# Editing an antibody Fv against a Bacteroidota response regulator

Target, a Bacteroidota response regulator or one domain of it: MMKQILLIDDDAIINYLHSHILRSKFPTIPIIVFENGLKALEYLNNNGTFSYLIFLDINMPIMSGWEFLEAVSTENTDLDLQIHLVTSSIDPADKLKAKQYPLVFSYLVKPLRVKDLTHLPHL

Starting antibody Fv: VH: EVQLVQSGAELKKPGESLKISCKASGYDVTNLRIVWVRQMPGEGLEWMGSISMRFSTARYSLSFEGRVTFSVDKSTTTAYLQWSSLKVSDSAIYYCAREPGFGLRKNYESPWGQGTLVTVSS VL: DIVMTQSPSSLSASVGDRVTITCRASQSVSIFLNWYQQKPGKAPKVLIYAADRLQSGIPSRFSGSGSGSHFTLTISSLQPEDFATYYCQENRSYSTATFGQGTKVEIK

Here is the predicted structure of the unmutated complex.
Amino acid sequence: MMKQILLIDDDAIINYLHSHILRSKFPTIPIIVFENGLKALEYLNNNGTFSYLIFLDINMPIMSGWEFLEAVSTENTDLDLQIHLVTSSIDPADKLKAKQYPLVFSYLVKPLRVKDLTHLPHL
Amino acid sequence: EVQLVQSGAELKKPGESLKISCKASGYDVTNLRIVWVRQMPGEGLEWMGSISMRFSTARYSLSFEGRVTFSVDKSTTTAYLQWSSLKVSDSAIYYCAREPGFGLRKNYESPWGQGTLVTVSS
Amino acid sequence: DIVMTQSPSSLSASVGDRVTITCRASQSVSIFLNWYQQKPGKAPKVLIYAADRLQSGIPSRFSGSGSGSHFTLTISSLQPEDFATYYCQENRSYSTATFGQGTKVEIK
Repeated sequence: MMKQILLIDDDAIINYLHSHILRSKFPTIPIIVFENGLKALEYLNNNGTFSYLIFLDINMPIMSGWEFLEAVSTENTDLDLQIHLVTSSIDPADKLKAKQYPLVFSYLVKPLRVKDLTHLPHL
Repeated sequence: EVQLVQSGAELKKPGESLKISCKASGYDVTNLRIVWVRQMPGEGLEWMGSISMRFSTARYSLSFEGRVTFSVDKSTTTAYLQWSSLKVSDSAIYYCAREPGFGLRKNYESPWGQGTLVTVSS
Repeated sequence: DIVMTQSPSSLSASVGDRVTITCRASQSVSIFLNWYQQKPGKAPKVLIYAADRLQSGIPSRFSGSGSGSHFTLTISSLQPEDFATYYCQENRSYSTATFGQGTKVEIK
């Protein structure tokens, strides 16, 4: 199964940092960066044949991480998605909300660290 | 397989309250987002807003915020549209529908309810 | 909010004609635009979703194209049952789902 990593975050500095960390851990998996959830949905609409490892920010303009999650959760029966929320939010309500999405495999606080990648539940 | 069935026509007077329903049945209906749409006589379609069945979070268009209330009952998979005080200008057909898909699946269904005619007259 | 503008507001056409309806968005909606058909006294039905994807059960004479802020619905050879009102709708996010004002297609 061919894999792709999608980074979905509106912060260019965060995307640069997270790409670096992910490349060191997964040197052969392509990383594709999206500045909002809408561009990521457009990409998935046109490119739906891979196994997707998604690192998703919650607070984004145009389409939030919550809106992206709702979209893929209500439609996606054939896409192979593993979503890791990567957010600045430490609000317990956000963690609880994330648990209601089977596609969400973890809730990680920014910035990503190498130890966060070592404990991913499934690849 | 998702089906939306709305409550029957209403004849009301100005100032009365009203709550109309949209019952969802079929596959995975607790994850639906239900859209409410108004159509005034002889007019086009107006998006009123939507509500998540799972989270009960509502979004309203600017034209309808403060004018109506959306709610859901997850145990009966039913969405509601409610007015606290009807006006004659609320006379219209009201549709519920499943929020349109983002094209991630070819067979995504966006069914519409049959509509509920609301007539408000003195 | 996003303003959706259809052209024309109405048109007259004969059976067999090629009909084109356009829809413009005040902001980019990517590919997330739907087309609906509504006949008098009936609920609307989906013809096209995600700009160019034909809904199951809809005849292939209907097609959609476009992205960003400019979209087109085409009926390649108008049939008697196609005389109706057509609406575009953006669904870029759950914050908006604005309809265009509609295009009435009438018998010439």

The site was a largely helical surface where the hydrophobic Leu38, Leu41, Met63 and Ala71 lay among Asn45 and the acidic Glu42, Glu67, Glu70 and Glu75. Target residues carry no prefix, while H: and L: mark the antibody's heavy and light chains, each numbered sequentially.

All structures and binding effects here were computed, and none is an experimental finding.

## Step 1: H:Asp57 and H:Lys105

With aspartate in place of H:Thr57 (CDR-H2) and lysine in place of H:Arg105 (CDR-H3), predicted binding strength grew. The arginine had hydrogen-bonded to the backbone of Glu75. The lysine bonded to Glu75 through its own backbone and also packed against it, perhaps a closer fit. Position 57 made no lasting contact either way. Both edits entered the running best.

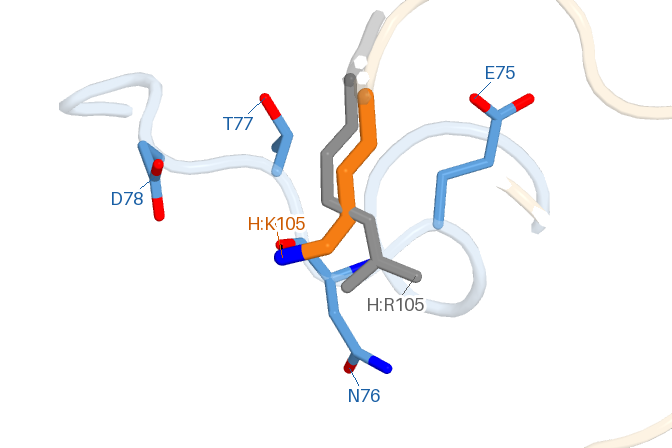
Lysine in place of H:Arg105 near Glu75 and Thr77, with the old side chain gray, the new one orange and target residues blue. Here and below, any dashes link polar atoms that lie close in one sampled model; only those that persist from model to model count as bonds in the text.

## Step 2: H:Val102 and L:Asn94

The predicted verdict on valine in place of H:Phe102 (CDR-H3) and asparagine in place of L:Tyr94 (CDR-L3) was much weaker binding. Valine still touched Leu41 and Met63 but lost Ala71 and the backbone bonds to Asn45 and Glu75. Asparagine only grazed Glu70, where tyrosine had engaged Glu67, Glu70 and Ala71. The pose shifted, suggesting that the smaller side chains could not anchor it. Both were dropped.

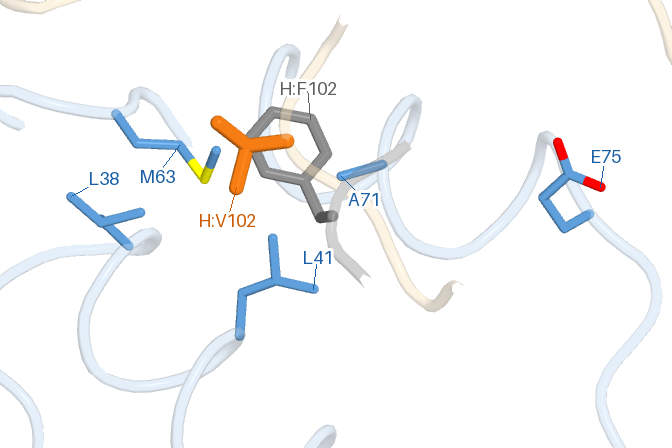
Valine in place of H:Phe102, with Leu41, Met63 and Ala71.

## Step 3: H:Asn52 and L:Gln91

Asparagine in place of H:Ser52 (CDR-H2) came with glutamine in place of L:Asn91 (CDR-L3), and predicted affinity rose. Serine had hardly reached Glu70, whereas the longer asparagine hydrogen-bonded to it, as suits an amide facing a carboxylate. Glutamine brushed Leu38, which its predecessor had not. The new bond may explain the gain, and both edits joined the running best.

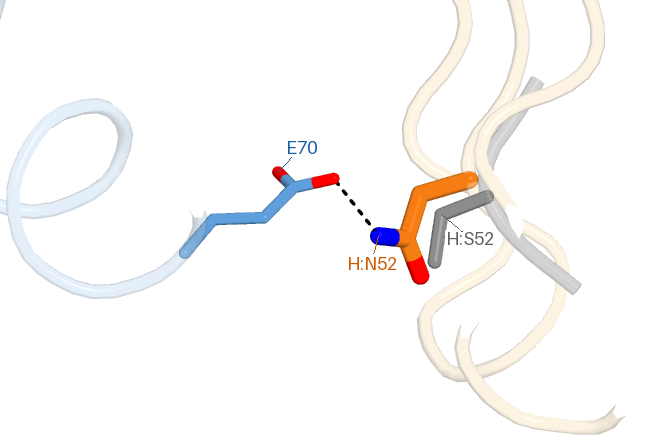
Asparagine in place of H:Ser52, with Glu70.

## Step 4: H:Arg105 and L:Leu30

For the variant with arginine in place of H:Lys105 and leucine in place of L:Ser30 (CDR-L1), predicted binding shrank sharply. No reliable pose emerged. Serine had packed against Leu38 and hydrogen-bonded to Glu42, a bond leucine's side chain cannot make. Since the starting design had accommodated arginine, leucine seemed the likelier cause. Neither was kept.

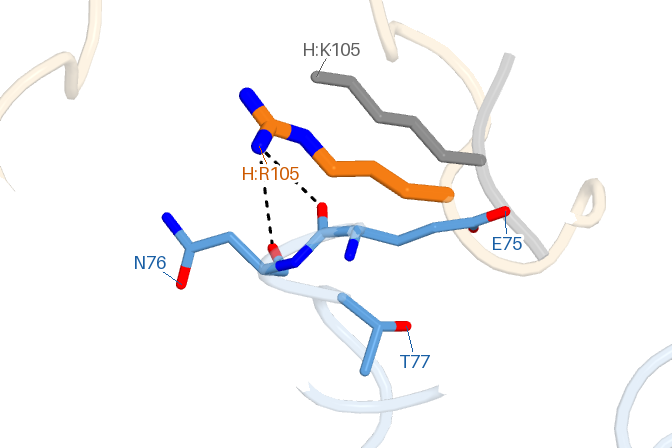
Arginine in place of H:Lys105, with Glu75, Asn76 and Thr77.

## Step 5: H:Asn108 and L:His95

With asparagine in place of H:Tyr108 (CDR-H3) and histidine in place of L:Ser95 (CDR-L3), modelled binding worsened. Histidine preserved serine's hydrogen bond to Glu67, but H:Arg59 lost its salt bridge there. Asparagine also gave up the tyrosine's packing against Glu75. Either loss could have mattered, and the running best stood.

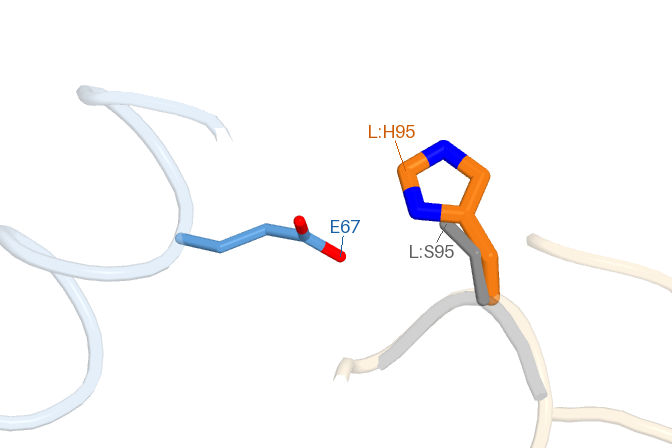
Histidine in place of L:Ser95, with Glu67.

## Step 6: H:Ser55 and L:Trp94

The binder took serine in place of H:Phe55 (CDR-H2) and tryptophan in place of L:Tyr94, and its predicted affinity fell. Phenylalanine had rested on Lys97, Gln100 and Tyr101, contacts the small serine lost. Tryptophan covered Glu67, Glu70 and Ala71 but lacked tyrosine's bond to the Ala71 backbone. Ring bulk at position 94 apparently could not offset these losses, and both edits were discarded.

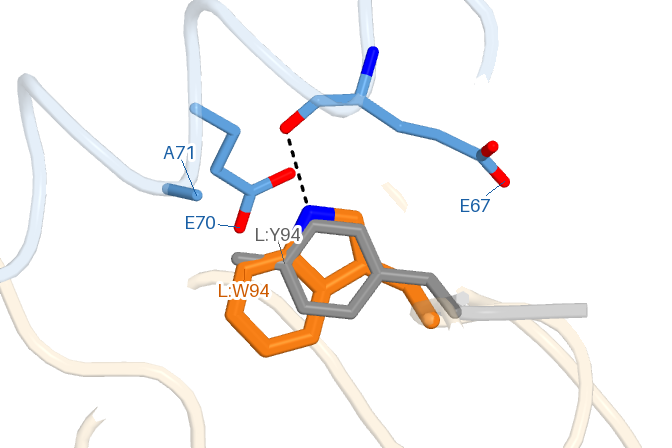
Tryptophan in place of L:Tyr94, with Glu67, Glu70 and Ala71.

## Step 7: L:Met32 and L:Asn92

For methionine in place of L:Phe32 (CDR-L1) and asparagine in place of L:Arg92 (CDR-L3), computed binding strength dropped steeply. Methionine retained Leu38 and Leu41 but lost Glu42. Asparagine scarcely met Leu38, against which the long arginine had packed. Thinner coverage of this helix probably hurt, and the pair was set aside.

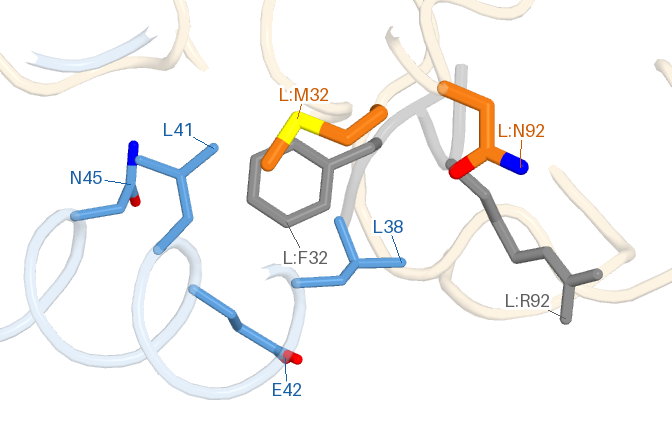
Methionine in place of L:Phe32 and asparagine in place of L:Arg92, with Leu38, Leu41 and Glu42.

## Step 8: H:Lys54 and H:Lys103

The predicted verdict on lysine in place of both H:Arg54 (CDR-H2) and H:Gly103 (CDR-H3) was far poorer binding. Arginine's packing and hydrogen bond at Gln100 disappeared, so positive charge alone seemed no substitute. Glycine had only skimmed Asn45 and Glu75. Its replacement made a backbone bond to Asn45, but neighboring H:Lys105 lost its bond to Glu75, hinting at a disturbed loop. Neither edit survived.

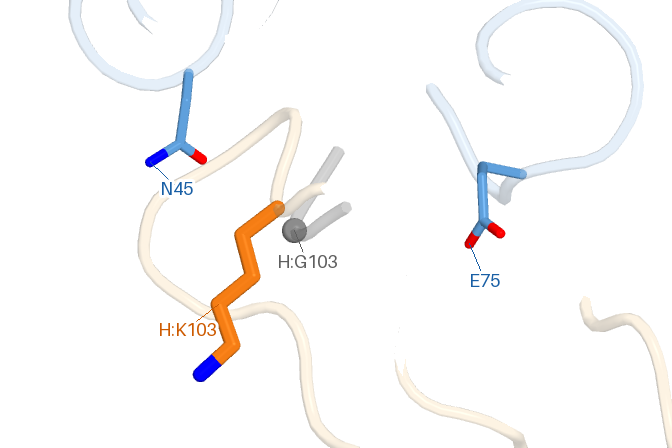
Lysine in place of H:Gly103, with Asn45 and Glu75.

## Step 9: H:Arg103 and L:Ile30

Arginine in place of H:Gly103 accompanied isoleucine in place of L:Ser30, and predicted affinity plunged. Without a dependable pose, new contacts could not be read. Arginine may have crowded the loop near Asn45 and Glu75, while isoleucine, like leucine, had no hydroxyl for Glu42. The running best was unchanged.

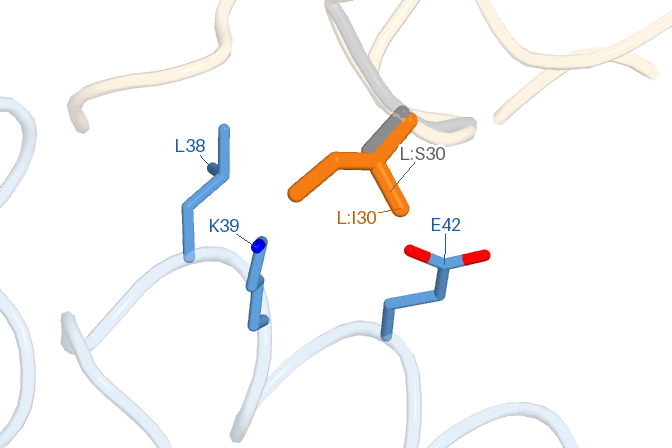
Isoleucine in place of L:Ser30, laid onto the earlier pose, with Leu38, Lys39 and Glu42.

## Step 10: H:Ala98 and H:Tyr104

For alanine in place of H:Arg98 and tyrosine in place of H:Leu104, both in CDR-H3, predicted binding weakened greatly. The pose became uncertain. Arginine had merely grazed Thr74, but leucine had nestled among Leu44, Asn45, Val72, Glu75 and Thr77, where a rigid, polar-tipped ring might fit badly. Both edits were dropped.

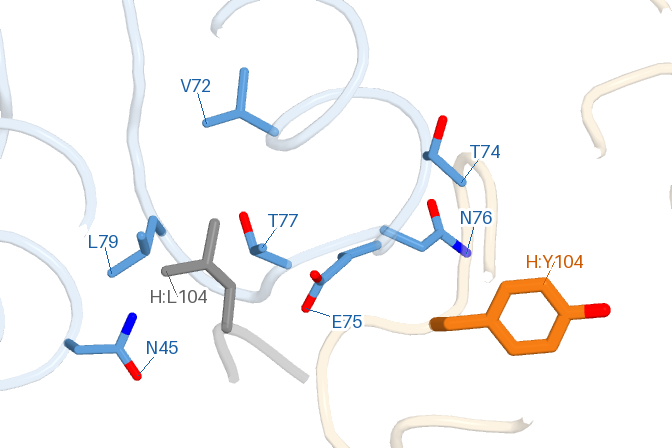
Tyrosine in place of H:Leu104, laid onto the earlier pose, with Asn45, Val72, Glu75 and Thr77.

## Step 11: L:Phe94 and L:Asp95

With phenylalanine in place of L:Tyr94 and aspartate in place of L:Ser95, the modelled verdict was weaker binding. Phenylalanine kept the ring packing but had no hydroxyl for the Ala71 backbone. Aspartate traded serine's hydrogen bond for a probably repulsive negative charge beside Glu67. Neither was carried forward.

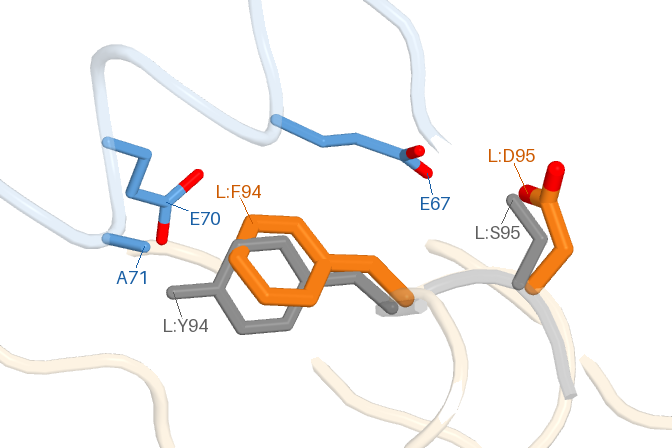
Phenylalanine in place of L:Tyr94 and aspartate in place of L:Ser95, with Glu67, Glu70 and Ala71.

## Step 12: H:Asn33 and H:His104

The binder received asparagine in place of H:Arg33 (CDR-H1) and histidine in place of H:Leu104, and its predicted affinity fell heavily. No trustworthy pose was found. Neutral asparagine could not reproduce arginine's salt bridge to Glu70, and histidine, like tyrosine, may have suited the space by Leu44 and Val72 poorly. The running best remained.

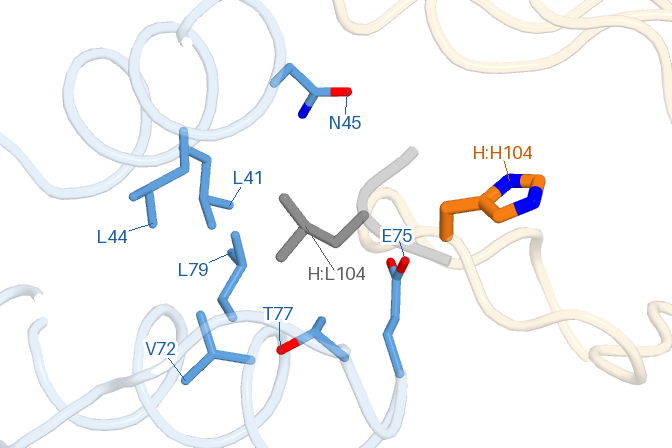
Histidine in place of H:Leu104, laid onto the earlier pose, with Leu44, Val72 and Glu75.

## Step 13: H:Ala103 and L:Gln30

For alanine in place of H:Gly103 and glutamine in place of L:Ser30, computed binding strength declined. Glutamine kept the Glu42 bond and Leu38 packing, and added contact with Lys39. Alanine touched the target as lightly as glycine had, but adjacent H:Leu104 lost its backbone bond to Glu75 and its contact with Thr77. Perhaps even a methyl group strained this loop. Both were discarded.

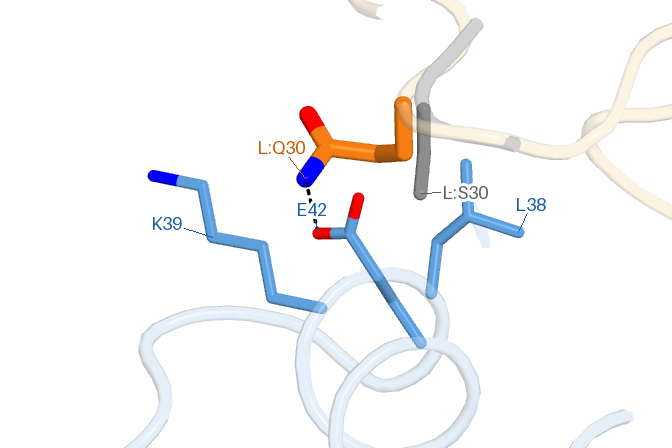
Glutamine in place of L:Ser30, with Leu38, Lys39 and Glu42.

## Step 14: H:Asp102 and L:Leu31

The predicted verdict on aspartate in place of H:Phe102 and leucine in place of L:Ile31 (CDR-L1) was much worse binding. No pose could be assigned with confidence. Aspartate would have put a charge on the hydrophobic Leu41, Met63 and Ala71, probably a greater disruption than reshaping the isoleucine that had touched Glu42 and Asn45. Neither was retained.

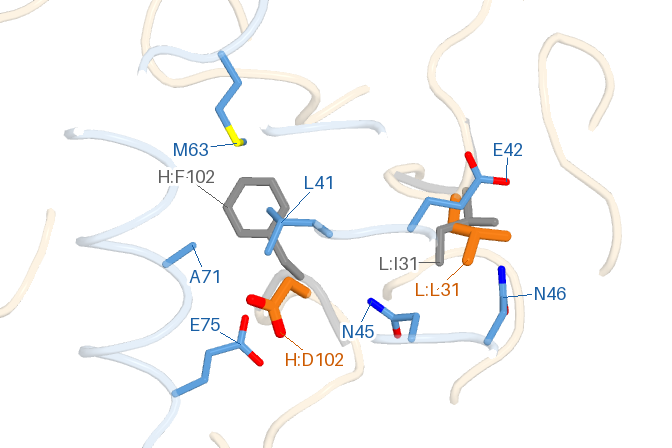
Aspartate in place of H:Phe102 and leucine in place of L:Ile31, laid onto the earlier pose, with Leu41, Glu42, Asn45 and Met63.

## Step 15: H:Phe53 and H:Gln99

With phenylalanine in place of H:Met53 (CDR-H2) and glutamine in place of H:Glu99 (CDR-H3), predicted affinity rose. Neither position held a stable target contact before or after, so direct contacts did not explain the gain. Removing a negative charge may have suited this acidic surface, or the loops may have resettled: H:Asn31, H:Asn52 and H:Arg54 gained packing on Thr74, Glu70 and Tyr101, respectively. Both edits were kept.

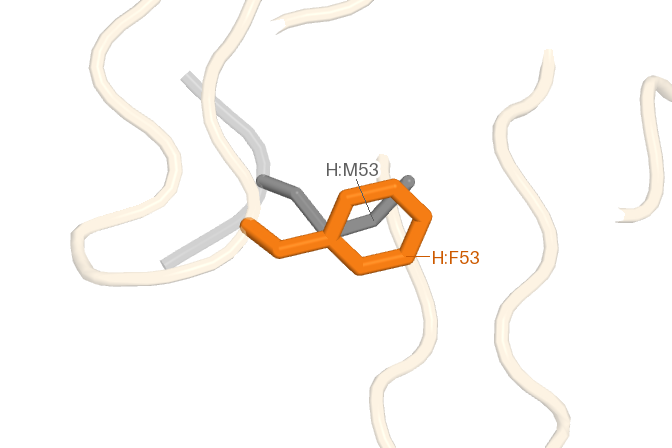
Phenylalanine in place of H:Met53, with no target residue near enough to draw.

## The resulting design

The best design combined the edits of steps 1, 3 and 15. It had a confidently modelled interface and was predicted to bind far better than the start.

Final sequence: VH: EVQLVQSGAELKKPGESLKISCKASGYDVTNLRIVWVRQMPGEGLEWMGSINFRFSDARYSLSFEGRVTFSVDKSTTTAYLQWSSLKVSDSAIYYCARQPGFGLKKNYESPWGQGTLVTVSS VL: DIVMTQSPSSLSASVGDRVTITCRASQSVSIFLNWYQQKPGKAPKVLIYAADRLQSGIPSRFSGSGSGSHFTLTISSLQPEDFATYYCQEQRSYSTATFGQGTKVEIK

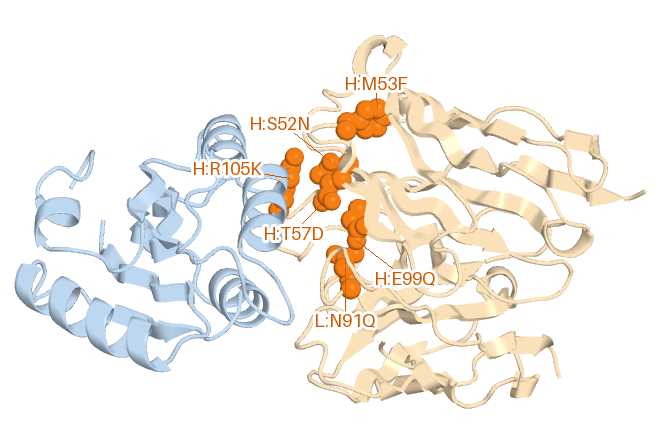
The final complex, with the target pale blue, the binder pale orange and side chains that differ from the start as orange spheres.

## What this target wants

Because edits came in pairs, preferences at single positions remain inferences. The predictions favored a hydrophobic CDR-H3 core, with H:Phe102 on Leu41, Met63 and Ala71, H:Leu104 by Leu44 and Val72, and flexible H:Gly103 between them. Around it, they favored aromatic H:Phe55 on Tyr101, H:Tyr108 on Glu75 and L:Phe32 on Leu38 and Leu41, plus long arginines at H:54 and L:92.

The glutamates were best met by positive or hydrogen-bonding partners: H:Arg33 and H:Asn52 for Glu70, H:Arg59 and L:Ser95 for Glu67, and L:Ser30 for Glu42. H:Lys105 suited Glu75, and L:Tyr94 supplied both a ring and a hydroxyl for the Ala71 backbone.

The predictions argued against shrinking the aromatic anchors, adding a side chain at H:103, or placing polar rings at H:104, hydrophobic residues at L:30, or acids at H:102 and L:95. Negative charge was not excluded everywhere, since H:Asp57 remained near Glu70 in the best design.